**A nanobody against the S-adenosylmethionine decarboxylase core: sixteen edits to one interface**

The target was the core of a bacterial S-adenosylmethionine decarboxylase, an enzyme that supplies a building block for polyamine synthesis. The binder was a nanobody, a single antibody domain that recognizes its target mainly through three loops, CDR1 to CDR3. No binding was measured for this account: every structure and every effect in it is a computed prediction.

Target sequence: MATSTYPPETFWGMASAIDIYDCTPEIIRDADAIRRFVVELCDLIEMKRFGKTQVIHFGEDEKVAGFSMTQLIETSLISGHFANLTNTVYLDVFSCKPYPPETVRQFAQHFFGGISSRLNVTYRH

Starting nanobody: QVQLVESGGGLVQPGRSLRLSCAASGYTISKSAMAWYRQAPGKQRELVASILSSGRTSYADSVKGRFTISRDNGKNTVYLQMNSLKPEDTAVYYCNVMAKDYWGQGTQVTVSS

Predicted starting complex, target first:
Amino acid sequence: MATSTYPPETFWGMASAIDIYDCTPEIIRDADAIRRFVVELCDLIEMKRFGKTQVIHFGEDEKVAGFSMTQLIETSLISGHFANLTNTVYLDVFSCKPYPPETVRQFAQHFFGGISSRLNVTYRH
Amino acid sequence: QVQLVESGGGLVQPGRSLRLSCAASGYTISKSAMAWYRQAPGKQRELVASILSSGRTSYADSVKGRFTISRDNGKNTVYLQMNSLKPEDTAVYYCNVMAKDYWGQGTQVTVSS
Repeated sequence: MATSTYPPETFWGMASAIDIYDCTPEIIRDADAIRRFVVELCDLIEMKRFGKTQVIHFGEDEKVAGFSMTQLIETSLISGHFANLTNTVYLDVFSCKPYPPETVRQFAQHFFGGISSRLNVTYRH
Repeated sequence: QVQLVESGGGLVQPGRSLRLSCAASGYTISKSAMAWYRQAPGKQRELVASILSSGRTSYADSVKGRFTISRDNGKNTVYLQMNSLKPEDTAVYYCNVMAKDYWGQGTQVTVSS
């Protein structure tokens, strides 16, 4: 009986955590810009949005104050927090449909005007 | 049977222009986000320009104002117009369907002073 192997990178889904530093303050404090980012990201990775993009400002604790965003996608979700104090964007992109995480990191960094960024990818089984 | 074929690369002097083409076959590009990436020796492949299915474009900061991505759906072809080329633009340029694992073979661009 001939042996078979699964592809080396078989997984159920993937989640990217992207931290973007020194972002343009006017962009990360603009709810309409954040909504536009979600539309453009979903077009780029060919994922269909489900429902409206929620963008809500939380300001009680100044250390972490800023917009939070959530967007359901048909098999996934996107979320983020846009920290006012540090001009840092924290994004999570989770999908059971594969997408190119480095492409997402570069796109997001350029959209929000970040000087640098970090990417951590987790594969779900 | 999907094929992306890049062309238009070459050796040019700084400040000159090149136009890259990416002809697709076996895949219709009109409904997909398309991109140009580049990879210089010893560096990671980086996104240079993208064009969404809506027609909206995006560019790496290092090329804004100098490079223009466009698409001709009738010819099933994506273009990258590269003006004011710099030695730092030297790389292999790849065409890509952004949401999928479809890549061309690449075309070499060398900007030499």

Residue numbers run sequentially along each chain as shown. The starting design sat against two target helices, one containing Glu40, Asp43, Leu44 and Ile45 and the other Thr103, Gln106, Phe107 and His110, with the target's N-terminal loop nearby. In CDR1, Ser32 hydrogen-bonded to target Glu46 and Ala33 lay against Leu44. In CDR2, Leu52 covered Glu40, Asp43 and Leu44, Ser53 hydrogen-bonded to Asp43, and Arg56 paired with Glu40 while lying close to the like-charged Arg36. In CDR3, Met98 met Leu44 and Thr103, and Ala99 met Ile45 and Glu46. Each step below was compared with the template, meaning the best design so far, and an edit was carried forward only if it improved on that template.

1. Step 1 tested Met98Tyr in CDR3. The edited design was predicted to bind worse, and the template stayed as it was. Met98 had rested on target Leu44 and Thr103, a small patch that is partly greasy. No reliable placement was obtained for the tyrosine, so its contacts cannot be described. A plausible inference is that the bulky ring was too large for the space methionine had filled.

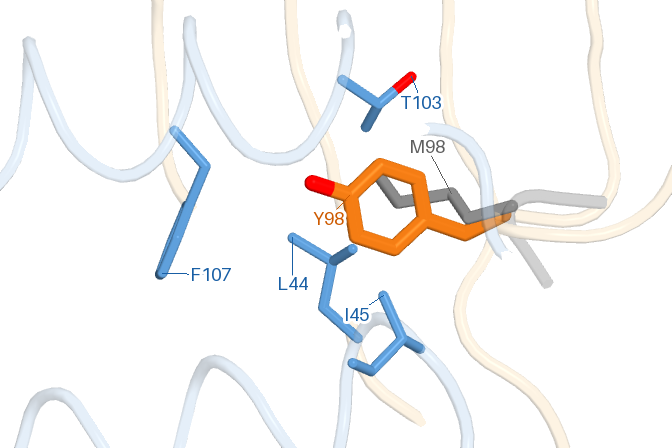
Met98Tyr laid onto the earlier design's pose, with the old side chain in gray, the new one in orange and target residues Leu44, Ile45, Thr103 and Phe107 in blue. The close-ups each come from a single predicted structure, whose polar contacts are dashed; some don't hold up in repeat predictions, and the text doesn't count them.

2. In step 2 the edit was Arg56Asn, in CDR2. Predicted binding was far stronger, and Asn56 entered the template. The arginine had formed a salt bridge with target Glu40 but also sat near target Arg36, which carries the same positive charge. The uncharged asparagine made only slight contact with Glu40. Relief from the repulsion by Arg36 probably outweighed the lost salt bridge. Elsewhere, the backbone of binder Arg45 gained a hydrogen bond to Gln106, and Leu47 came to rest on Phe107.

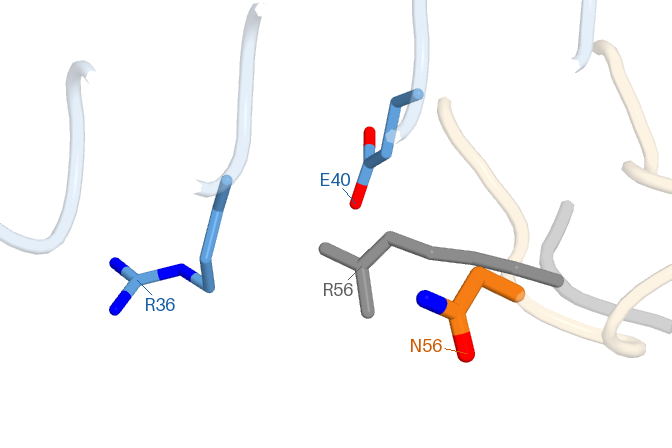
Arg56Asn beside target residues Arg36 and Glu40.

3. Step 3 replaced a greasy CDR2 residue with a charged one, Leu52Arg. The variant was a far poorer predicted binder and was not kept. Leu52 had lain across Glu40, Asp43 and Leu44 of the target. Two of these are acidic, so a positive charge might have seemed welcome, yet the arginine could not be placed with any certainty. The likely cost was the loss of a compact, apolar partner for Leu44.

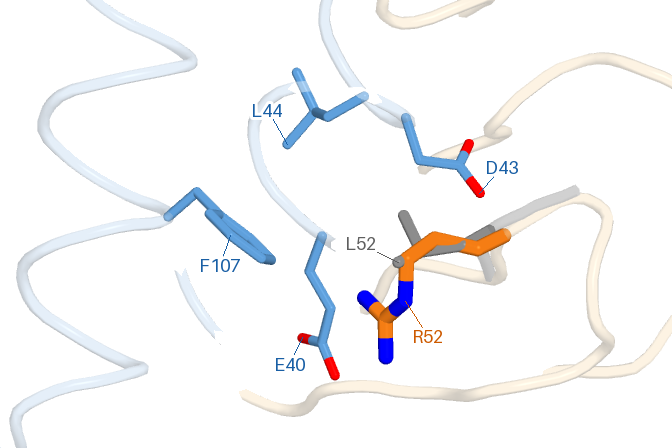
Leu52Arg laid onto the earlier design's pose, with target residues Glu40, Asp43, Leu44 and Phe107.

4. The edit in step 4 was Asp101Ser, in CDR3. It was predicted to impair binding, so Asp101 was retained. In this template the aspartate had no lasting contact with the target, and the serine only grazed Pro100 and Thr103. The larger changes lay elsewhere. Ser58 gained a hydrogen bond to His110 and Met98 regained contact with Thr103, but Tyr37 lost Thr103, and Leu47 lost both Gln106 and His110. Those framework losses may explain the decline, although the contacts at position 101 itself do not.

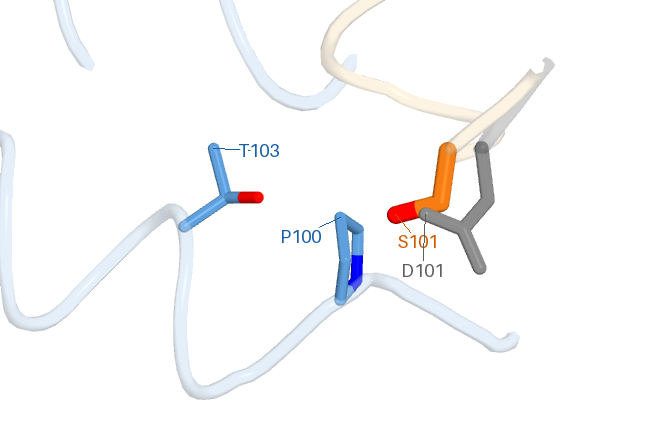
Asp101Ser beside target residues Pro100 and Thr103.

5. Step 5 returned to position 52 with Leu52Phe. This design was predicted to bind more weakly than the template, which was left unchanged. The phenylalanine kept leucine's contacts with Glu40, Asp43 and Leu44 and added one with Phe107. Ser58 and the backbone of Tyr59 also gained hydrogen bonds to His110, while the backbone of Ser54 lost its hydrogen bond to Asp43. More contacts therefore did not mean better predicted binding. The larger ring may have fitted less comfortably than leucine, but the contacts do not settle the matter.

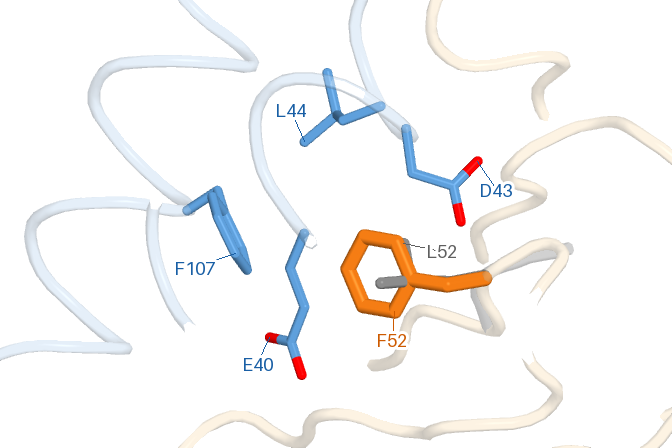
Leu52Phe beside target residues Glu40, Asp43, Leu44 and Phe107.

6. Met98Phe was the edit in step 6. Predicted binding was far weaker, and methionine remained in the template. Met98 had been resting on Leu44. The phenylalanine, like the tyrosine tried earlier, had no dependable placement. Since phenylalanine is fully apolar, tyrosine's hydroxyl group cannot be the whole problem at this position; the size of an aromatic ring is the likelier obstacle.

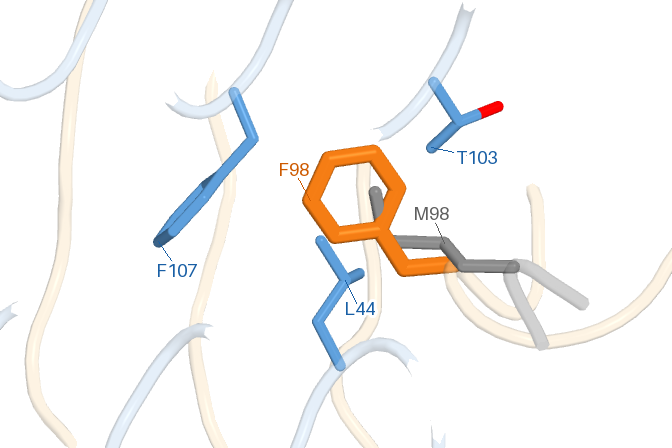
Met98Phe beside target residues Leu44, Thr103 and Phe107.

7. In step 7, a small polar residue at the start of CDR2 was exchanged for a large aromatic one, Ser50Trp. The design was predicted to bind better and became the new template. Ser50 had made only slight contact with Phe107, whereas Trp50 covered both Phe107 and His110. A broad aromatic surface plausibly suits these two ring-bearing residues. The gain came despite losses elsewhere: Tyr37 left Thr103, Leu47 left His110, and Lys100 lost its salt bridge with target Glu46. Met98 meanwhile touched Thr103 again.

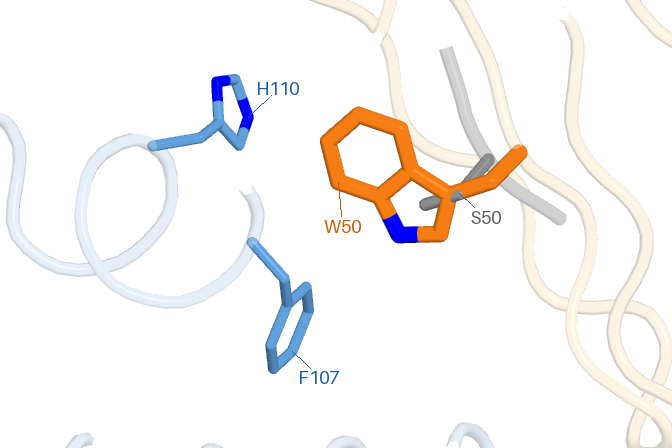
Ser50Trp beside target residues Phe107 and His110.

8. Step 8 shortened position 98 with Met98Ala. Predicted binding was about the same, so the template kept methionine. The alanine held on to Leu44 but gave up Thr103. Lys100 recovered its salt bridge with target Glu46, though it also came near Lys97, a like charge. The result suggests that the long methionine side chain was contributing little beyond what a small apolar group could offer.

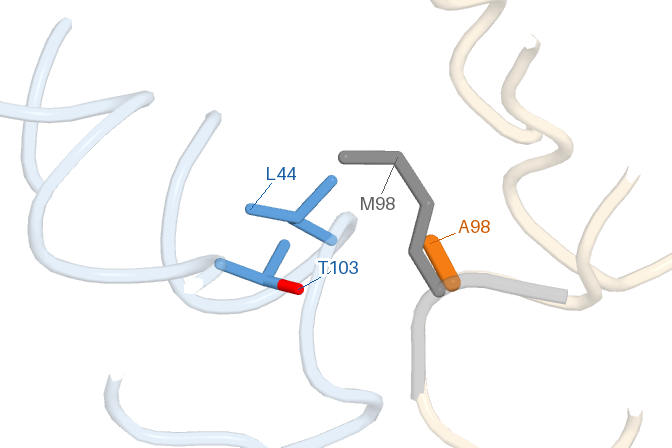
Met98Ala beside target residues Leu44 and Thr103.

9. The edit in step 9, Asp101Glu, lengthened an acidic side chain in CDR3 without changing its charge. It made little difference to predicted binding and was not carried forward. In this template the side chain of Asp101 hydrogen-bonded to the backbone of Thr5 and lay against Tyr6 and Pro100. Glu101 kept only Pro100. Retention of the negative charge may have helped to offset the lost contacts, but the contacts alone do not show why the outcome held level.

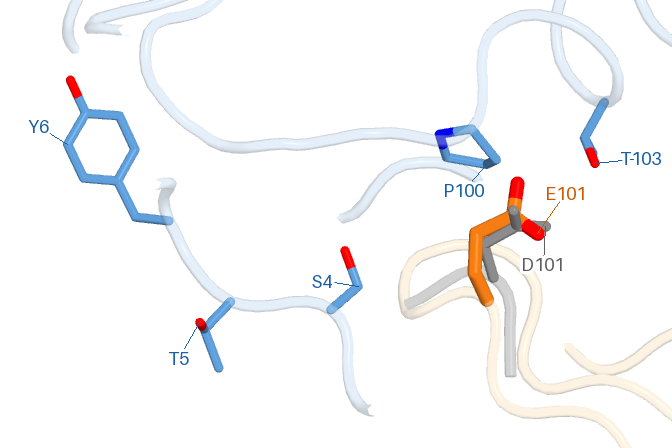
Asp101Glu beside target residues Ser4, Thr5, Tyr6, Pro100 and Thr103.

10. Step 10 combined Ser53Gly/Ser58Gly in and beside CDR2 with Met98Ala in CDR3. The triple edit was predicted to improve binding, and all three changes joined the template. Gly53 lost the side-chain hydrogen bond to Asp43 but kept the one made by its backbone. Position 58 had no lasting target contact before or after. Ala98 again rested on Leu44 without Thr103, while Ala60 gained contact with His110 and Lys100 regained its salt bridge with Glu46. Because Met98Ala alone had been neutral, the glycines may have mattered, but their separate shares remain unknown.

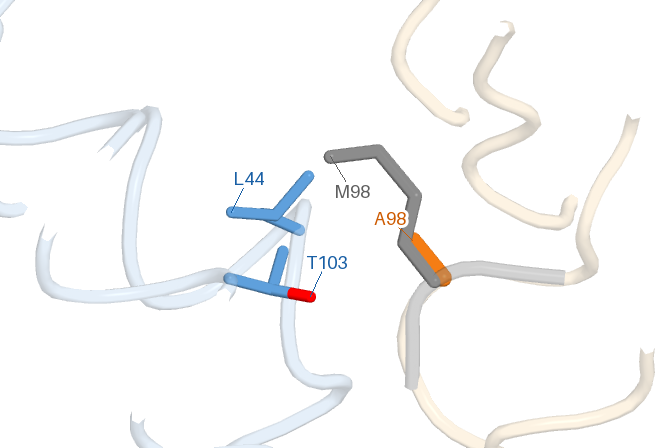
The Met98Ala part of the triple edit, beside target residues Leu44 and Thr103.

11. Step 11 also made three changes at once, Leu52Asn/Gly53Tyr/Tyr102Ser. The result was a far poorer predicted binder, and none was kept. Leu52 had covered Glu40, Asp43 and Leu44, the backbone of Gly53 had hydrogen-bonded to Asp43, and Tyr102 had rested on Ala2. None of the three replacements could be placed reliably. Losing the apolar side chain at position 52 probably contributed, but the step cannot divide the blame.

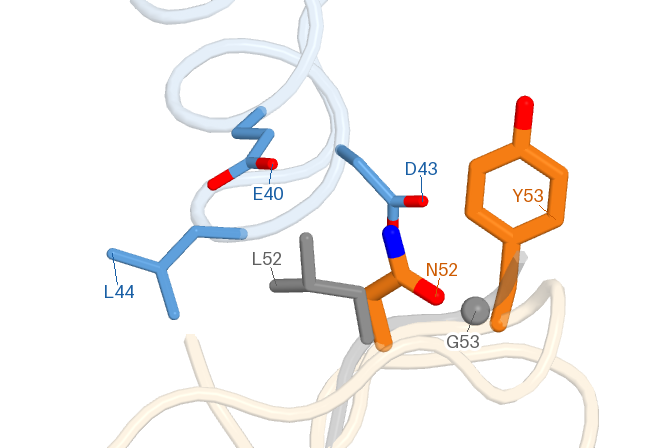
Leu52Asn and Gly53Tyr laid onto the earlier design's pose, with target residues Glu40, Asp43 and Leu44.

12. Step 12 made a minimal edit in CDR2, Gly53Ala. Predicted binding was essentially unchanged, and the template kept glycine. The hydrogen bond to Asp43 came from the backbone of residue 53 in both designs. One added methyl group left that bond intact, which fits the level outcome.

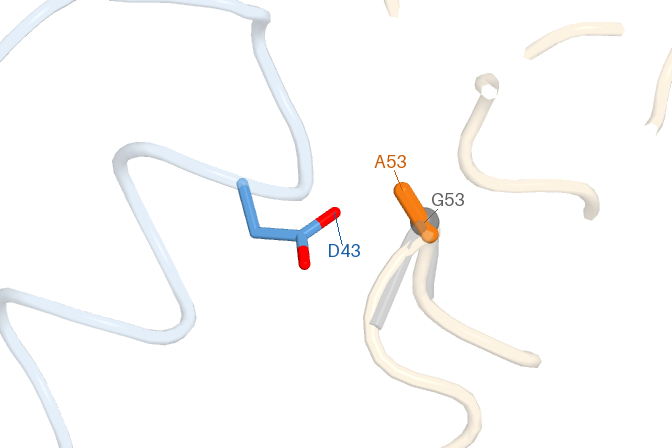
Gly53Ala beside target residue Asp43.

13. Step 13 removed a positive charge from CDR3 with Lys100Met. The variant was predicted to bind about as well as the template, which was not altered. Lys100 had formed a salt bridge with target Glu46; Met100 merely brushed Pro100. The inference is that this charge pair, although chemically sensible, added little to predicted binding.

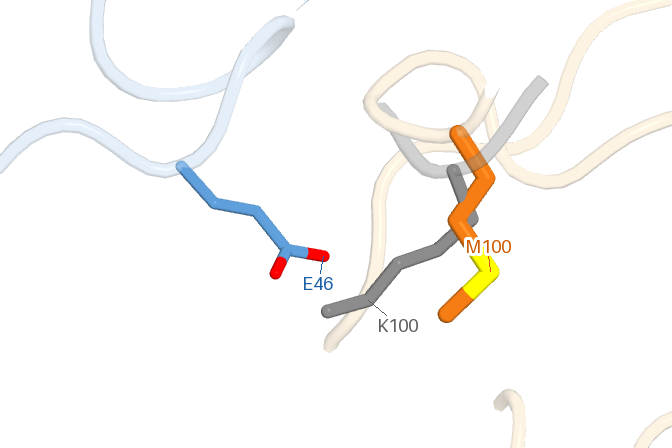
Lys100Met beside target residue Glu46.

14. In step 14 the edit was Leu52Gln. It was predicted to bind far worse, and leucine stayed. The leucine's contacts with Glu40, Asp43 and Leu44 were replaced by a side chain with no trustworthy position. Glutamine is not much larger than leucine, so its polarity is the likelier fault beside Leu44.

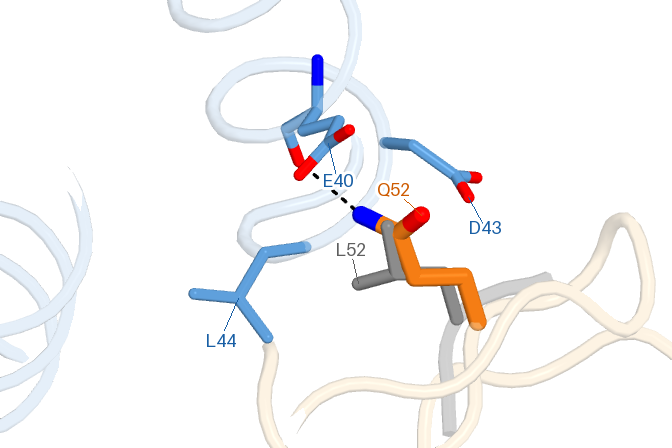
Leu52Gln beside target residues Glu40, Asp43 and Leu44.

15. Step 15 tried the most conservative exchange at this position, Leu52Ile. Even so, predicted binding was far weaker, and the edit was dropped. The isoleucine touched the same three residues, Glu40, Asp43 and Leu44, and Asp101 even gained a hydrogen bond to the backbone of Tyr6. The listed contacts do not explain the drop. As the two side chains match in size and polarity, their different shapes may be responsible.

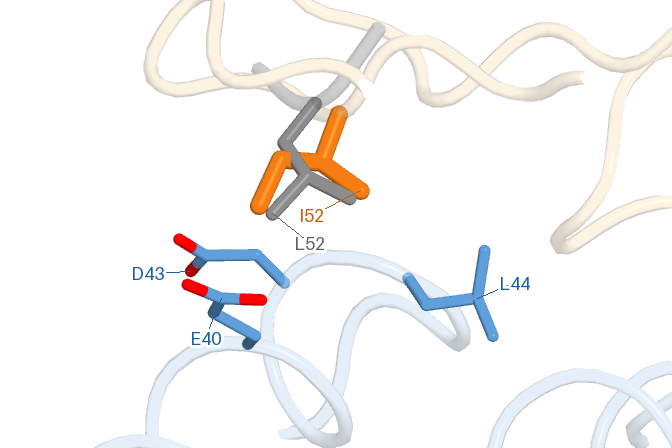
Leu52Ile beside target residues Glu40, Asp43 and Leu44.

16. Step 16 joined Tyr27Thr/Ser32Lys in CDR1 with Asn56Asp in CDR2. The triple edit was predicted to impair binding severely, and the template stood. Tyr27 had touched target Glu46 only lightly, and Thr27 did not reach the target. Lys32 exchanged a hydrogen bond to Glu46 for slight contact, and Lys100 lost its salt bridge with the same residue. Asp56 placed a negative charge near Glu40. That repulsion may have contributed, but the three effects cannot be separated.

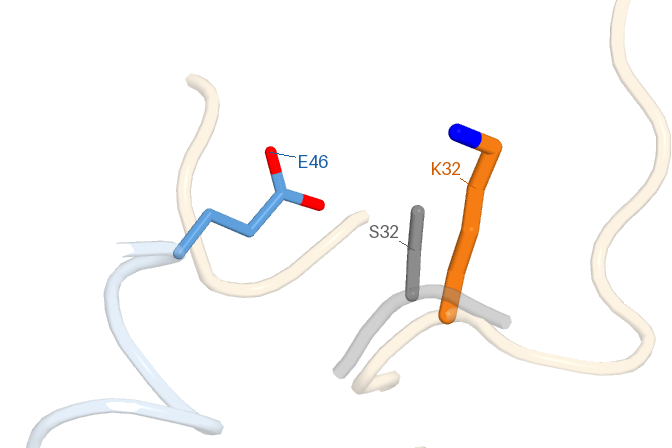
The Ser32Lys part of the triple edit, beside target residue Glu46.

The best design overall was therefore the one from step 10. It differed from the start by Ser50Trp, Ser53Gly, Arg56Asn, Ser58Gly and Met98Ala, and was predicted to bind far better.

Best design: QVQLVESGGGLVQPGRSLRLSCAASGYTISKSAMAWYRQAPGKQRELVAWILGSGNTGYADSVKGRFTISRDNGKNTVYLQMNSLKPEDTAVYYCNVAAKDYWGQGTQVTVSS

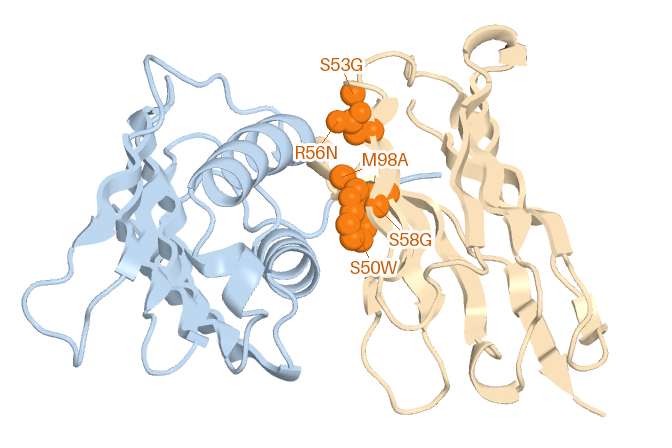
The whole final complex, with the target in pale blue, the binder in pale orange and the side chains that differ from the start as orange spheres.

For this target, the predictions favor a compact, apolar center edged by a few polar contacts. Position 52 was the most demanding: leucine was preferred over phenylalanine, isoleucine, arginine and glutamine, and asparagine also failed, though only in company. Contact with Glu40, Asp43 and Leu44 was not enough by itself. Position 50 favored a broad aromatic side chain against Phe107 and His110. Position 98, facing Leu44, tolerated methionine or alanine but not the aromatic rings tested.

Position 56 favored a neutral side chain between Arg36 and Glu40; arginine was clearly poorer, while aspartate was tested only within a losing combination. At position 53, glycine and alanine served equally well, consistent with a backbone hydrogen bond to Asp43 being the feature to preserve. At position 101 an acid seemed the safer choice, since glutamate matched aspartate and serine did worse, albeit in an earlier template. Ser32 is worth keeping for its hydrogen bond to Glu46, although its replacement was never tested alone. The salt bridge from Lys100 to Glu46 appeared dispensable.

The predictions thus advise against polar or reshaped side chains at position 52, large rings at position 98, and a positive charge near Arg36.